# A nanobody on the helical surface of a bacterial 5'-deoxynucleotidase

The surface that this nanobody covers on its target, a bacterial 5'-deoxynucleotidase, is built from helices and a short loop. It mixes aliphatic and aromatic side chains with charged and hydrogen-bonding groups. All structures here are computed, and every verdict on binding is a prediction drawn from them rather than a measurement.

Target sequence: MNNYNYTSLNSDTIKNIVQFFFEAGMLRYIPRSGYPFLGTGKENVAEHSYRTAIIGYILAKECGANPEHTSLLCLFHDFPEVRIGDLNYINHIYVKANTRKALKDSISGINIGESILSLWDEYSNCQTLEAIFAHDADQLDLALNLKVEQNLGNPYAKNWLENLFSRLKSSLAKELYHVILISDHTDWWYKQKNKRWWETRELKKDDSHKK

Starting nanobody: QVQLQESGGGLVMTGGSLRLSCAVSGRTLDILVVAWFRQAPGKEREFVSGMFWASGNTYSADSVKDRFTISRDKTKNTVYLQMNSLKPEDTAVYYCAAQGSVTSDQLTRASAADYWGQGTQVTVSS

Modelled complex:
């Protein structure tokens, strides 16, 4: 039985790994830059990447691809934004970021760097089933947020939602999108069967306030 | 990139049954819905029954929902329309259609279809 197989790590590599962890943490401060055009809502790159990974896992699992690998593609797909920011459509007209170099610099000096670069390259090439599902997950994460903003009364979310459909590549993602369009985002907690908690609390509150 | 081929049409008596087949070939990864439409002489194509490709969930026009059933054989990539209790007004050319990338709307209008088969004639006689 082998023990842990990491005795070859030197102290410089361990320091580099810790700095990579601190760098990953900065994604919480990188805003998703499209929301100002919508006029409501916000999201950072870290929370976007988190739910995208959940969605990618489900898409891949249900369709017979590798769900763990798809989740990793999702998790790392926007990592370079820690250094270059989230460039929106208008930015891309005037700015050409050296995104791959940004990622290479972030992973410099850690043993697993080539694995992370390979994941990012696979996502960018979008040729494998897993990469196709990861791209769909990226779009579905946005669709969920746009649906919330539409439900809250933002009329501009509708056109953005409609334009998303053409970017979806898989049959399952398209069907999920169709359901998103007709969904109330509060149903999972507000309309649970056997749950009338707000009526019970209102009755108690009414009794205390009537006097 | 998707090809659709219908078969199984023919002549049948009122009250009879037919089963139409639609063989789906080519790149199907991005197909949202496969549906049946029909066109009677002098009329526009009208929606009959549809099925979501990923889930297999189905939906049908009210006029046929009690009599027609859409189904799929996943092993053959074939979609079926089982038509029971046929009436003379069911006489039409039946088309298989698929929707992938045109709109987000459910495929119930002919304008939403990206791919069409060549059609198969169904004739219901008195």
């Amino acid at each position: 039985m082998n023990n842990y197989n990491y005795t070859s790590l030197n102290s410089d590599t361990i320091k580099n790994i810790v700095q990579f962890f601190f760098e990953a943490g900065m994604l919480r401060y990188i805003p998703r830059s499209g929301y100002p055009f919508l006029g409501t809502g916000k999201e950072n790159v870290a929370e976007h990447s988190y739910r995208t990974a959940i969605i990618g896992y489900i898409l891949a699992k249900e369709c017979g691809a590798n769900p763990e690998h798809t989740s990793l593609l999702c998790l790392f797909h926007d990592f370079p934004e820690v250094r270059i920011g989230d460039l929106n459509y208008i930015n891309h007209i005037y700015v050409k970021a050296n995104t791959r170099k940004a990622l290479k610099d972030s992973i410099s000096g850690i043993n697993i760097g080539e694995s992370i670069l390979s994941l990012w390259d696979e996502y960018s090439n979008c040729q494998t089933l897993e990469a196709i599902f990861a791209h769909d997950a990226d779009q579905l994460d946005l669709a969920l947020n746009l649906k919330v903003e539409q439900n809250l009364g933002n009329p501009y979310a509708k056109n953005w939602l409609e334009n998303l459909f053409s970017r979806l590549k898989s049959s399952l993602a398209k069907e999920l999108y169709h359901v998103i369009l007709i969904s109330d985002h509060t149903d999972w907690w507000y309309k649970q069967k056997n749950k009338r908690w707000w009526e019970t609390r209102e009755l108690k509150k009414d009794d205390s306030h009537k006097k | 990139q998707v090809q659709l081929q219908e078969s199984g049409g023919g002549l049948v008596m009122t009250g009879g049954s037919l089963r139409l087949s639609c063989a789906v070939s080519g790149r199907t990864l991005d197909i949202l819905v496969v549906a049946w439409f029909r066109q009677a002489p002098g009329k526009e194509r009208e929606f009959v029954s549809g099925m979501f490709w990923a889930s297999g969930n189905t939906y049908s026009a009210d006029s046929v929902k009690d009599r027609f059933t859409i189904s799929r054989d996943k092993t053959k990539n074939t979609v079926y329309l089982q038509m029971n209790s046929l009436k003379p007004e069911d006489t039409a050319v039946y088309y298989c259609a698929a929707q992938g990338s045109v709109t987000s709307d459910q495929l119930t209008r002919a304008s939403a279809a990206d791919y069409w088969g060549q059609g198969t004639q169904v004739t219901v006689s008195s």

Numbering is sequential along each chain, and residues numbered above 126 always belong to the target. Each mutant is compared with the template from which it is made, the best design so far.

In the starting nanobody, the CDR1 backbone hydrogen-bonds to target Ser171 and Lys174. CDR2 lies against Ser171, Leu172, Glu175 and His178, while CDR3 reaches Phe165, Lys174 and Tyr177.

## CDR3 and the surface around target Phe165

The first mutant changes threonine 28 to leucine, threonine 103 to serine and serine 104 to glutamine, and is predicted to be severely damaging. In the template, Thr28 makes a backbone hydrogen bond with Ser171, Thr103 grazes Phe165, and Ser104 rests on Phe165 and Tyr177. The mutant cannot be placed reliably on the target, and no single mutation can be blamed.

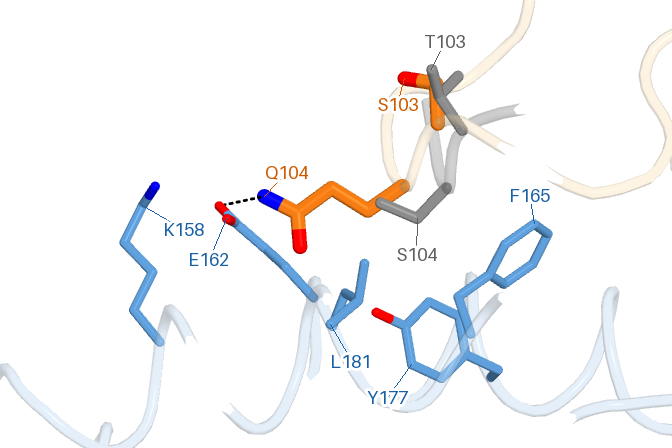
Serine 104 to glutamine and threonine 103 to serine, with old side chains gray, new ones orange, and target residues, including Glu162, Phe165 and Tyr177, blue. In every panel, a dashed line is a polar contact in that particular model; the text goes by what most predictions agree on, which may be fewer bonds.

Aspartate 105 to serine, made alone, is predicted to be highly damaging in this template. Asp105 has no persistent contact with the target and the mutant has no dependable pose, so contacts do not explain the result.

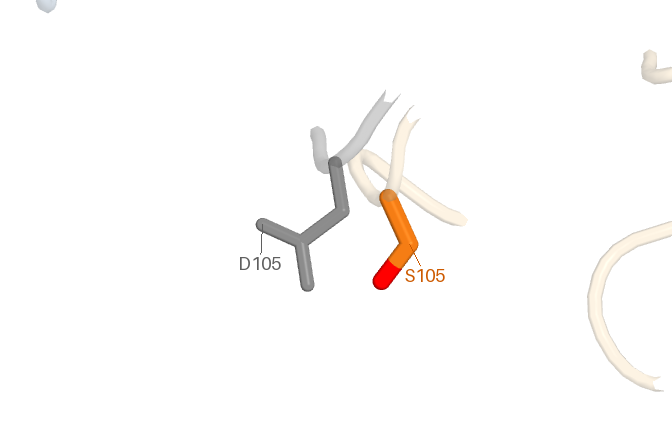
Aspartate 105 to serine, with no target residue near enough to be drawn.

Together, aspartate 30 to glycine, glycine 100 to leucine, threonine 103 to proline and serine 104 to leucine are predicted to be advantageous, and all enter the template. Positions 30 and 100 keep their backbone hydrogen bonds to Lys174. Leu104 lies on His178 instead of Phe165 and Tyr177, and Pro103 brushes the same histidine. Elsewhere, Trp53 gains contact with Ser171 and Leu32 leaves Phe165. Proline may help by restricting the shape of CDR3, but its share cannot be separated from the others.

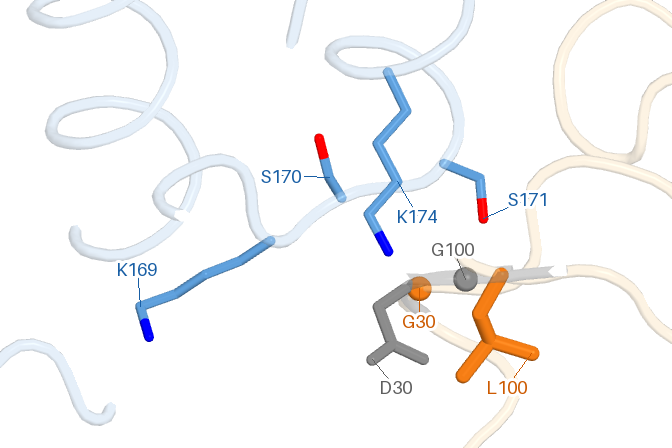
Aspartate 30 to glycine and glycine 100 to leucine, beside target Lys169, Ser170, Ser171 and Lys174.

## The loops around target Ser171

The next mutant combines threonine 28 to histidine, isoleucine 31 to leucine, tryptophan 53 to tyrosine and serine 55 to tyrosine, a set predicted to be strongly damaging. Template residues Thr28, Ile31 and Trp53 all meet Ser171, the threonine only lightly, while Ser55 hydrogen-bonds to Glu175. A tyrosine may be too long to reproduce the serine's bonding, although there is no trustworthy pose to confirm this.

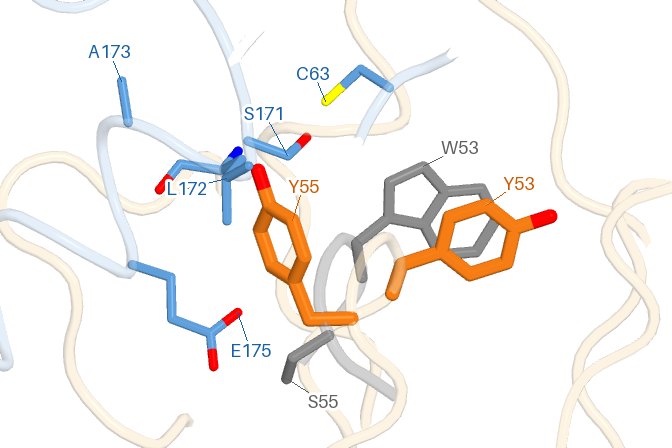
Serine 55 to tyrosine and tryptophan 53 to tyrosine, laid onto the template's pose near target Ser171, Leu172 and Glu175.

Changing leucine 29 to tryptophan, serine 101 to asparagine and valine 102 to aspartate is predicted to be advantageous, and this mutant becomes the template. Trp29 retains the contacts with Ile132 and Ser170 and the backbone bonds to Ser171, while trading Leu129 for Lys169. Its broad indole plausibly suits the aliphatic parts of isoleucine and lysine.

In CDR3, Asn101 stays on Phe165, and Asp102 joins it there, giving up the valine's backbone bond to His178. Pro103 and Leu104 reach Glu162, and Phe52 gains contact with His178 as Leu104 leaves it. The benefit could arise in any of these places.

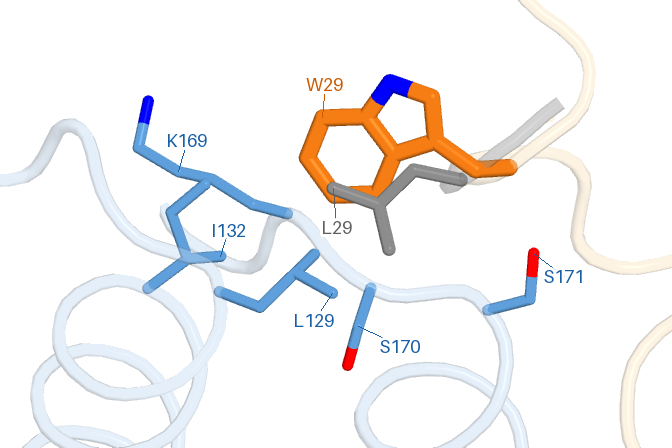
Leucine 29 to tryptophan, among target Leu129, Ile132, Lys169, Ser170 and Ser171.

## The helix bearing target Glu175 and His178

Phenylalanine 52 to tyrosine is predicted to be advantageous and is carried forward. The ring still lies against Glu175, but its packing on His178 gives way to a hydrogen bond. Leu32 also reaches His178, and Asp102 moves from Phe165 to that histidine, adding a backbone hydrogen bond. Since only a hydroxyl is added, the likely explanation is that it supplies a polar partner for the imidazole and helps settle the neighbouring loops.

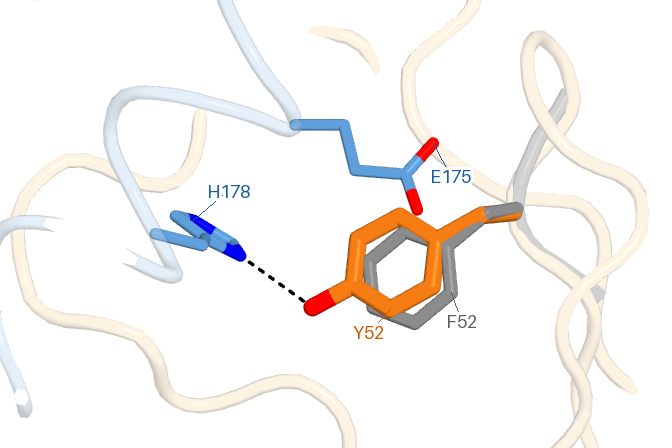
Phenylalanine 52 to tyrosine, beside target Glu175 and His178.

Pairing alanine 54 to asparagine with aspartate 105 to threonine is predicted to be severely damaging. Ala54 fits against Ser171 and Leu172, and Asp105 by now both touches and hydrogen-bonds to His178. Crowding by the larger asparagine or the branched threonine is possible, but the mutant's position is too uncertain to tell.

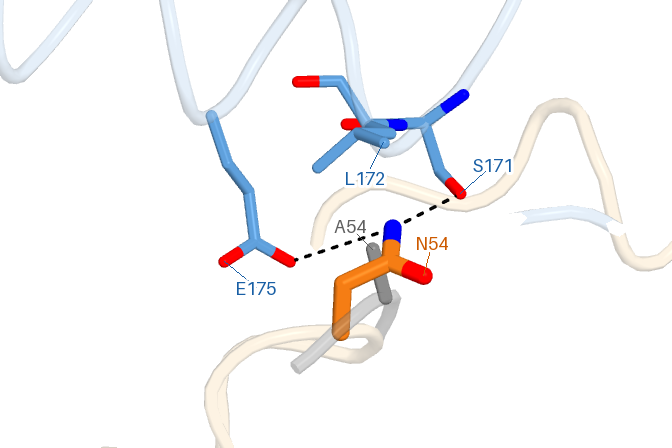
Alanine 54 to asparagine, near target Ser171, Leu172 and Glu175.

For leucine 32 to arginine with asparagine 101 to methionine, the predicted effect is highly damaging. Leu32 lies against Lys174 and His178, whereas Asn101 only skims Phe165. No reliable complex emerges. Arginine would bring a long, positive side chain close to a lysine, which may contribute.

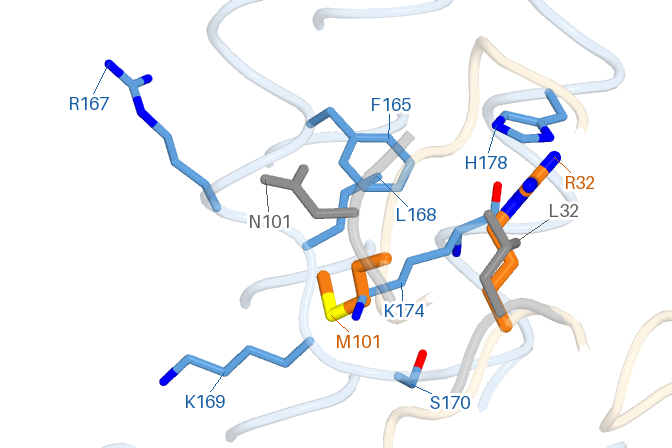
Leucine 32 to arginine and asparagine 101 to methionine, laid onto the template's pose near target Phe165, Lys174 and His178.

On its own, leucine 32 to tyrosine is predicted to be strongly damaging. The tyrosine keeps the leucine's partners, adds Phe165 and Glu175, and hydrogen-bonds to His178. However, Tyr52 and Asp102 lose their hydrogen bonds to that histidine, and Trp29 parts from Ser170. The larger ring appears to make its contacts at the expense of the surrounding network.

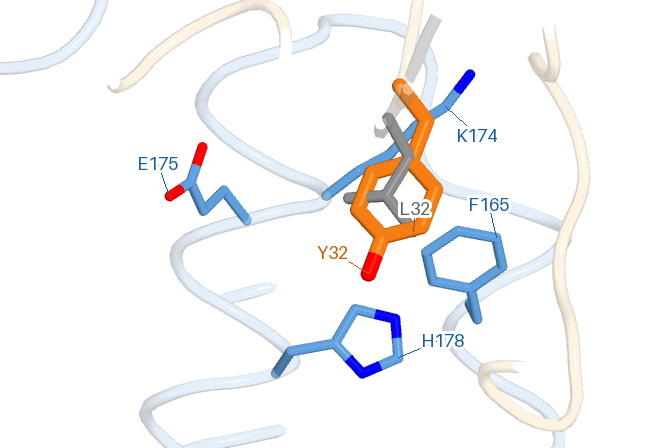
Leucine 32 to tyrosine, among target Phe165, Lys174, Glu175 and His178.

## CDR3 between target Glu162 and His178

A combination of tyrosine 52 to leucine, aspartate 102 to glycine and leucine 104 to phenylalanine is predicted to be severely damaging. Leu52 still meets Glu175 but has no hydroxyl for His178, and Gly102 exchanges the aspartate's hold on His178 for a faint contact with Phe165. Phe104 sits on His178 rather than Glu162. Pro103 loses Glu162 and Phe165, and Trp29 loses Ser170, so the disturbance extends beyond the mutated sites.

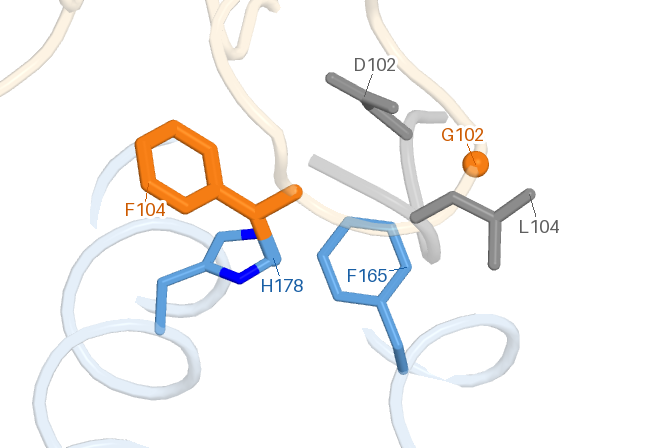
Leucine 104 to phenylalanine and aspartate 102 to glycine, with the template laid onto the mutant's pose near target Phe165 and His178.

Aspartate 102 to glycine, now with leucine 104 to valine, is predicted to be highly damaging too. Gly102 again lets go of His178 and just reaches Phe165, while Val104 leaves Glu162 and grazes His178. Tyr52 loses its hydrogen bond, and Pro103 its packing on Glu162 and Phe165. The glycine shared by these two mutants may loosen CDR3, though neither tests it alone.

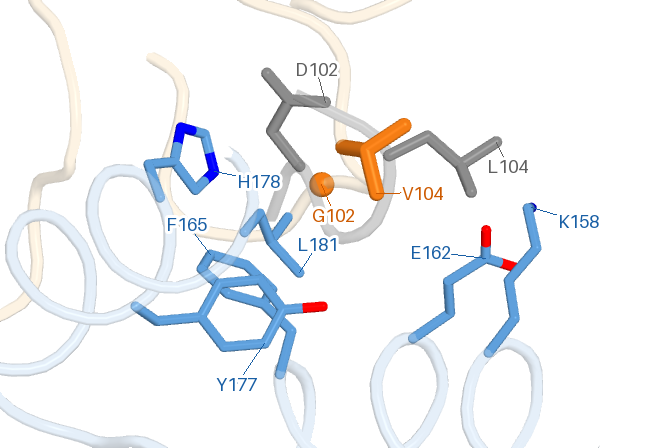
Aspartate 102 to glycine and leucine 104 to valine, near target Glu162, Phe165, Tyr177 and His178.

Mutating leucine 100 to asparagine and asparagine 101 to serine is predicted to be strongly damaging. Their own contacts persist: a backbone bond to Lys174 and a light touch on Phe165. The losses come farther along the loop, where Asp102 releases His178 and Pro103 leaves Glu162. One or both positions may therefore help to orient their neighbours.

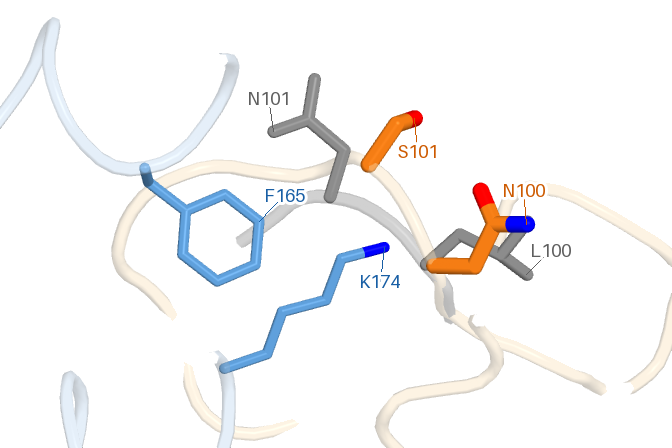
Leucine 100 to asparagine and asparagine 101 to serine, beside target Phe165 and Lys174.

## CDR1 and CDR3 along target Ser171 to His178

Another mutant carries glycine 30 to tyrosine, leucine 32 to isoleucine, leucine 100 to isoleucine and leucine 107 to arginine, and is predicted to be severely damaging. In the template, Gly30 makes backbone bonds to Ser171 and Lys174, Leu100 makes one to Lys174, and Leu32 and Leu107 press against His178. Added bulk, branching near the backbone and a new charge could each interfere, but the mutant has no credible pose to examine.

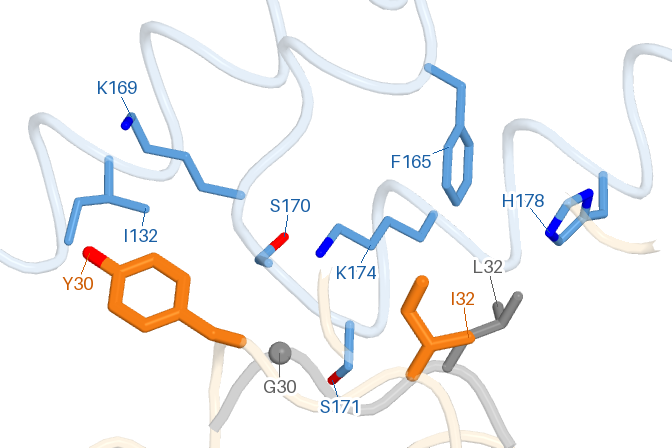
Glycine 30 to tyrosine and leucine 32 to isoleucine, near target Ser170, Ser171, Lys174 and His178.

When glycine 30 to serine accompanies tyrosine 52 to phenylalanine, asparagine 101 to serine and aspartate 102 to valine, the result is predicted to be highly damaging. Ser30 keeps the backbone bond to Lys174 but not to Ser171, and Phe52 lacks the tyrosine's bond to His178. Val102 retains a backbone bond to His178 without packing against it. Ser101 sits more firmly on Phe165 and Leu104 gains His178, but these apparently fail to compensate, as Trp29 also loses Ser170 and Pro103 loses Glu162 and Phe165.

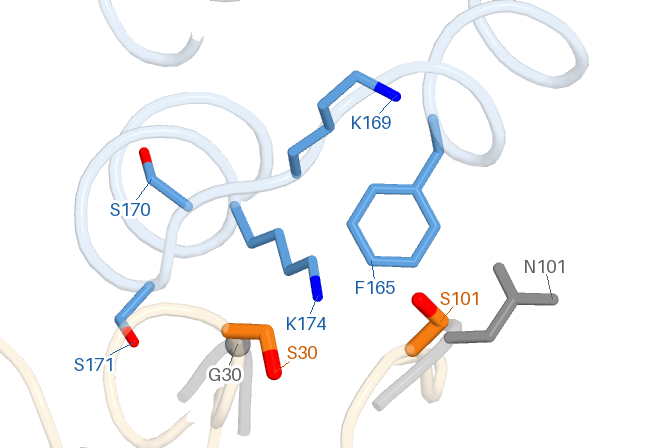
Glycine 30 to serine and asparagine 101 to serine, near target Phe165, Ser171 and Lys174.

Glycine 30 to glutamate, tyrosine 52 to phenylalanine, serine 55 to glycine and aspartate 102 to leucine are jointly predicted to be strongly damaging. Each replaced residue takes part in hydrogen bonding: Gly30 with Ser171 and Lys174, Ser55 with Glu175, and Tyr52 and Asp102 with His178. Removal of the hydroxyls at 52 and 55 is a plausible cause, although the mutant cannot be positioned with confidence.

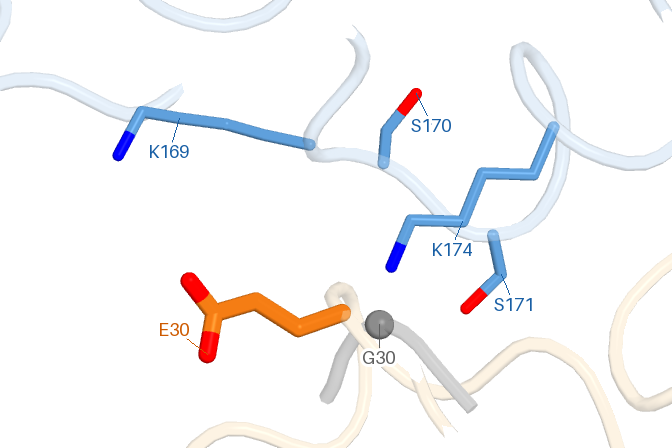
Glycine 30 to glutamate, beside target Lys169, Ser170, Ser171 and Lys174.

Threonine 28 to isoleucine with aspartate 105 to serine is predicted to be advantageous, and both mutations are kept. Position 28 has no lasting target contact before or after, and Ser105 preserves the aspartate's packing and hydrogen bond with His178. The gains appear in CDR2, where Tyr52 now also leans on His178 and Asn57 hydrogen-bonds to Glu175. The same serine is predicted to be highly damaging in the starting nanobody, so its effect seems to depend on the rest of the sequence, possibly including Ile28.

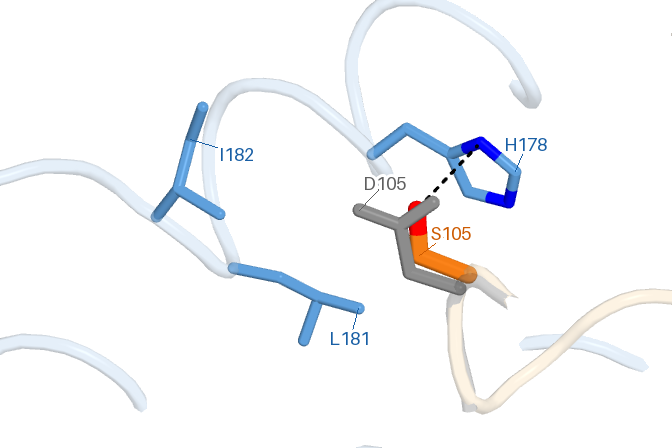
Aspartate 105 to serine, near target His178, Leu181 and Ile182.

## The interface as a whole

This last template is the best design overall. Its modelled interface is confident, and it is predicted to bind far better than the starting nanobody.

Final nanobody: QVQLQESGGGLVMTGGSLRLSCAVSGRIWGILVVAWFRQAPGKEREFVSGMYWASGNTYSADSVKDRFTISRDKTKNTVYLQMNSLKPEDTAVYYCAAQLNDPLSQLTRASAADYWGQGTQVTVSS

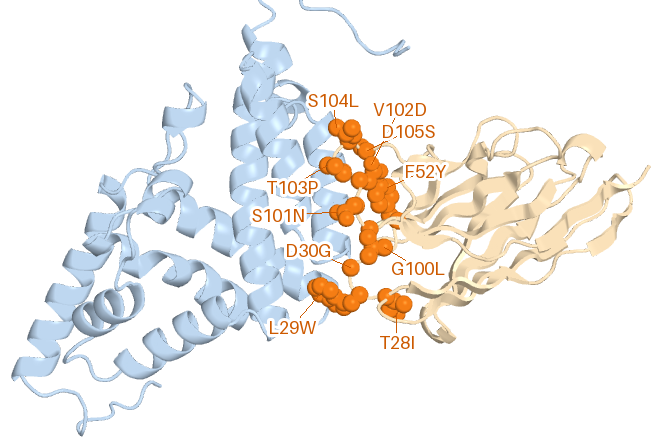
The whole final complex, with the target pale blue, the nanobody pale orange and side chains that differ from the start as orange spheres.

In CDR1, the predictions favor a large hydrophobic side chain at 29, where tryptophan finally covers target Leu129, Ile132, Phe133, Lys169 and Ser170. They favor keeping the backbone bonds of Gly30 and Ile31 around Ser171 and Lys174, and a medium-sized leucine at 32. In CDR2, the clearest preference is for tyrosine at 52, with its ring on Glu175 and a hydrogen bond to His178. Small Ala54 and the polar Ser55 and Asn57 complete that side.

In CDR3, the favored design holds Lys174 through a backbone bond at Leu100, covers Phe165 and Glu162 with Asn101, Pro103 and Leu104, and surrounds His178 with the short polar Asp102 and Ser105 and the nonpolar Leu107.

The predictions argue against tyrosine at 32, despite its extra contacts. Less certainly, because these mutations come in groups, they disfavor enlarging Gly30, placing arginine at 32 or 107, replacing Ser55 and putting glycine at 102. Above all, they favor changes that preserve the joint hold of the three loops on the helix from Ser171 to His178.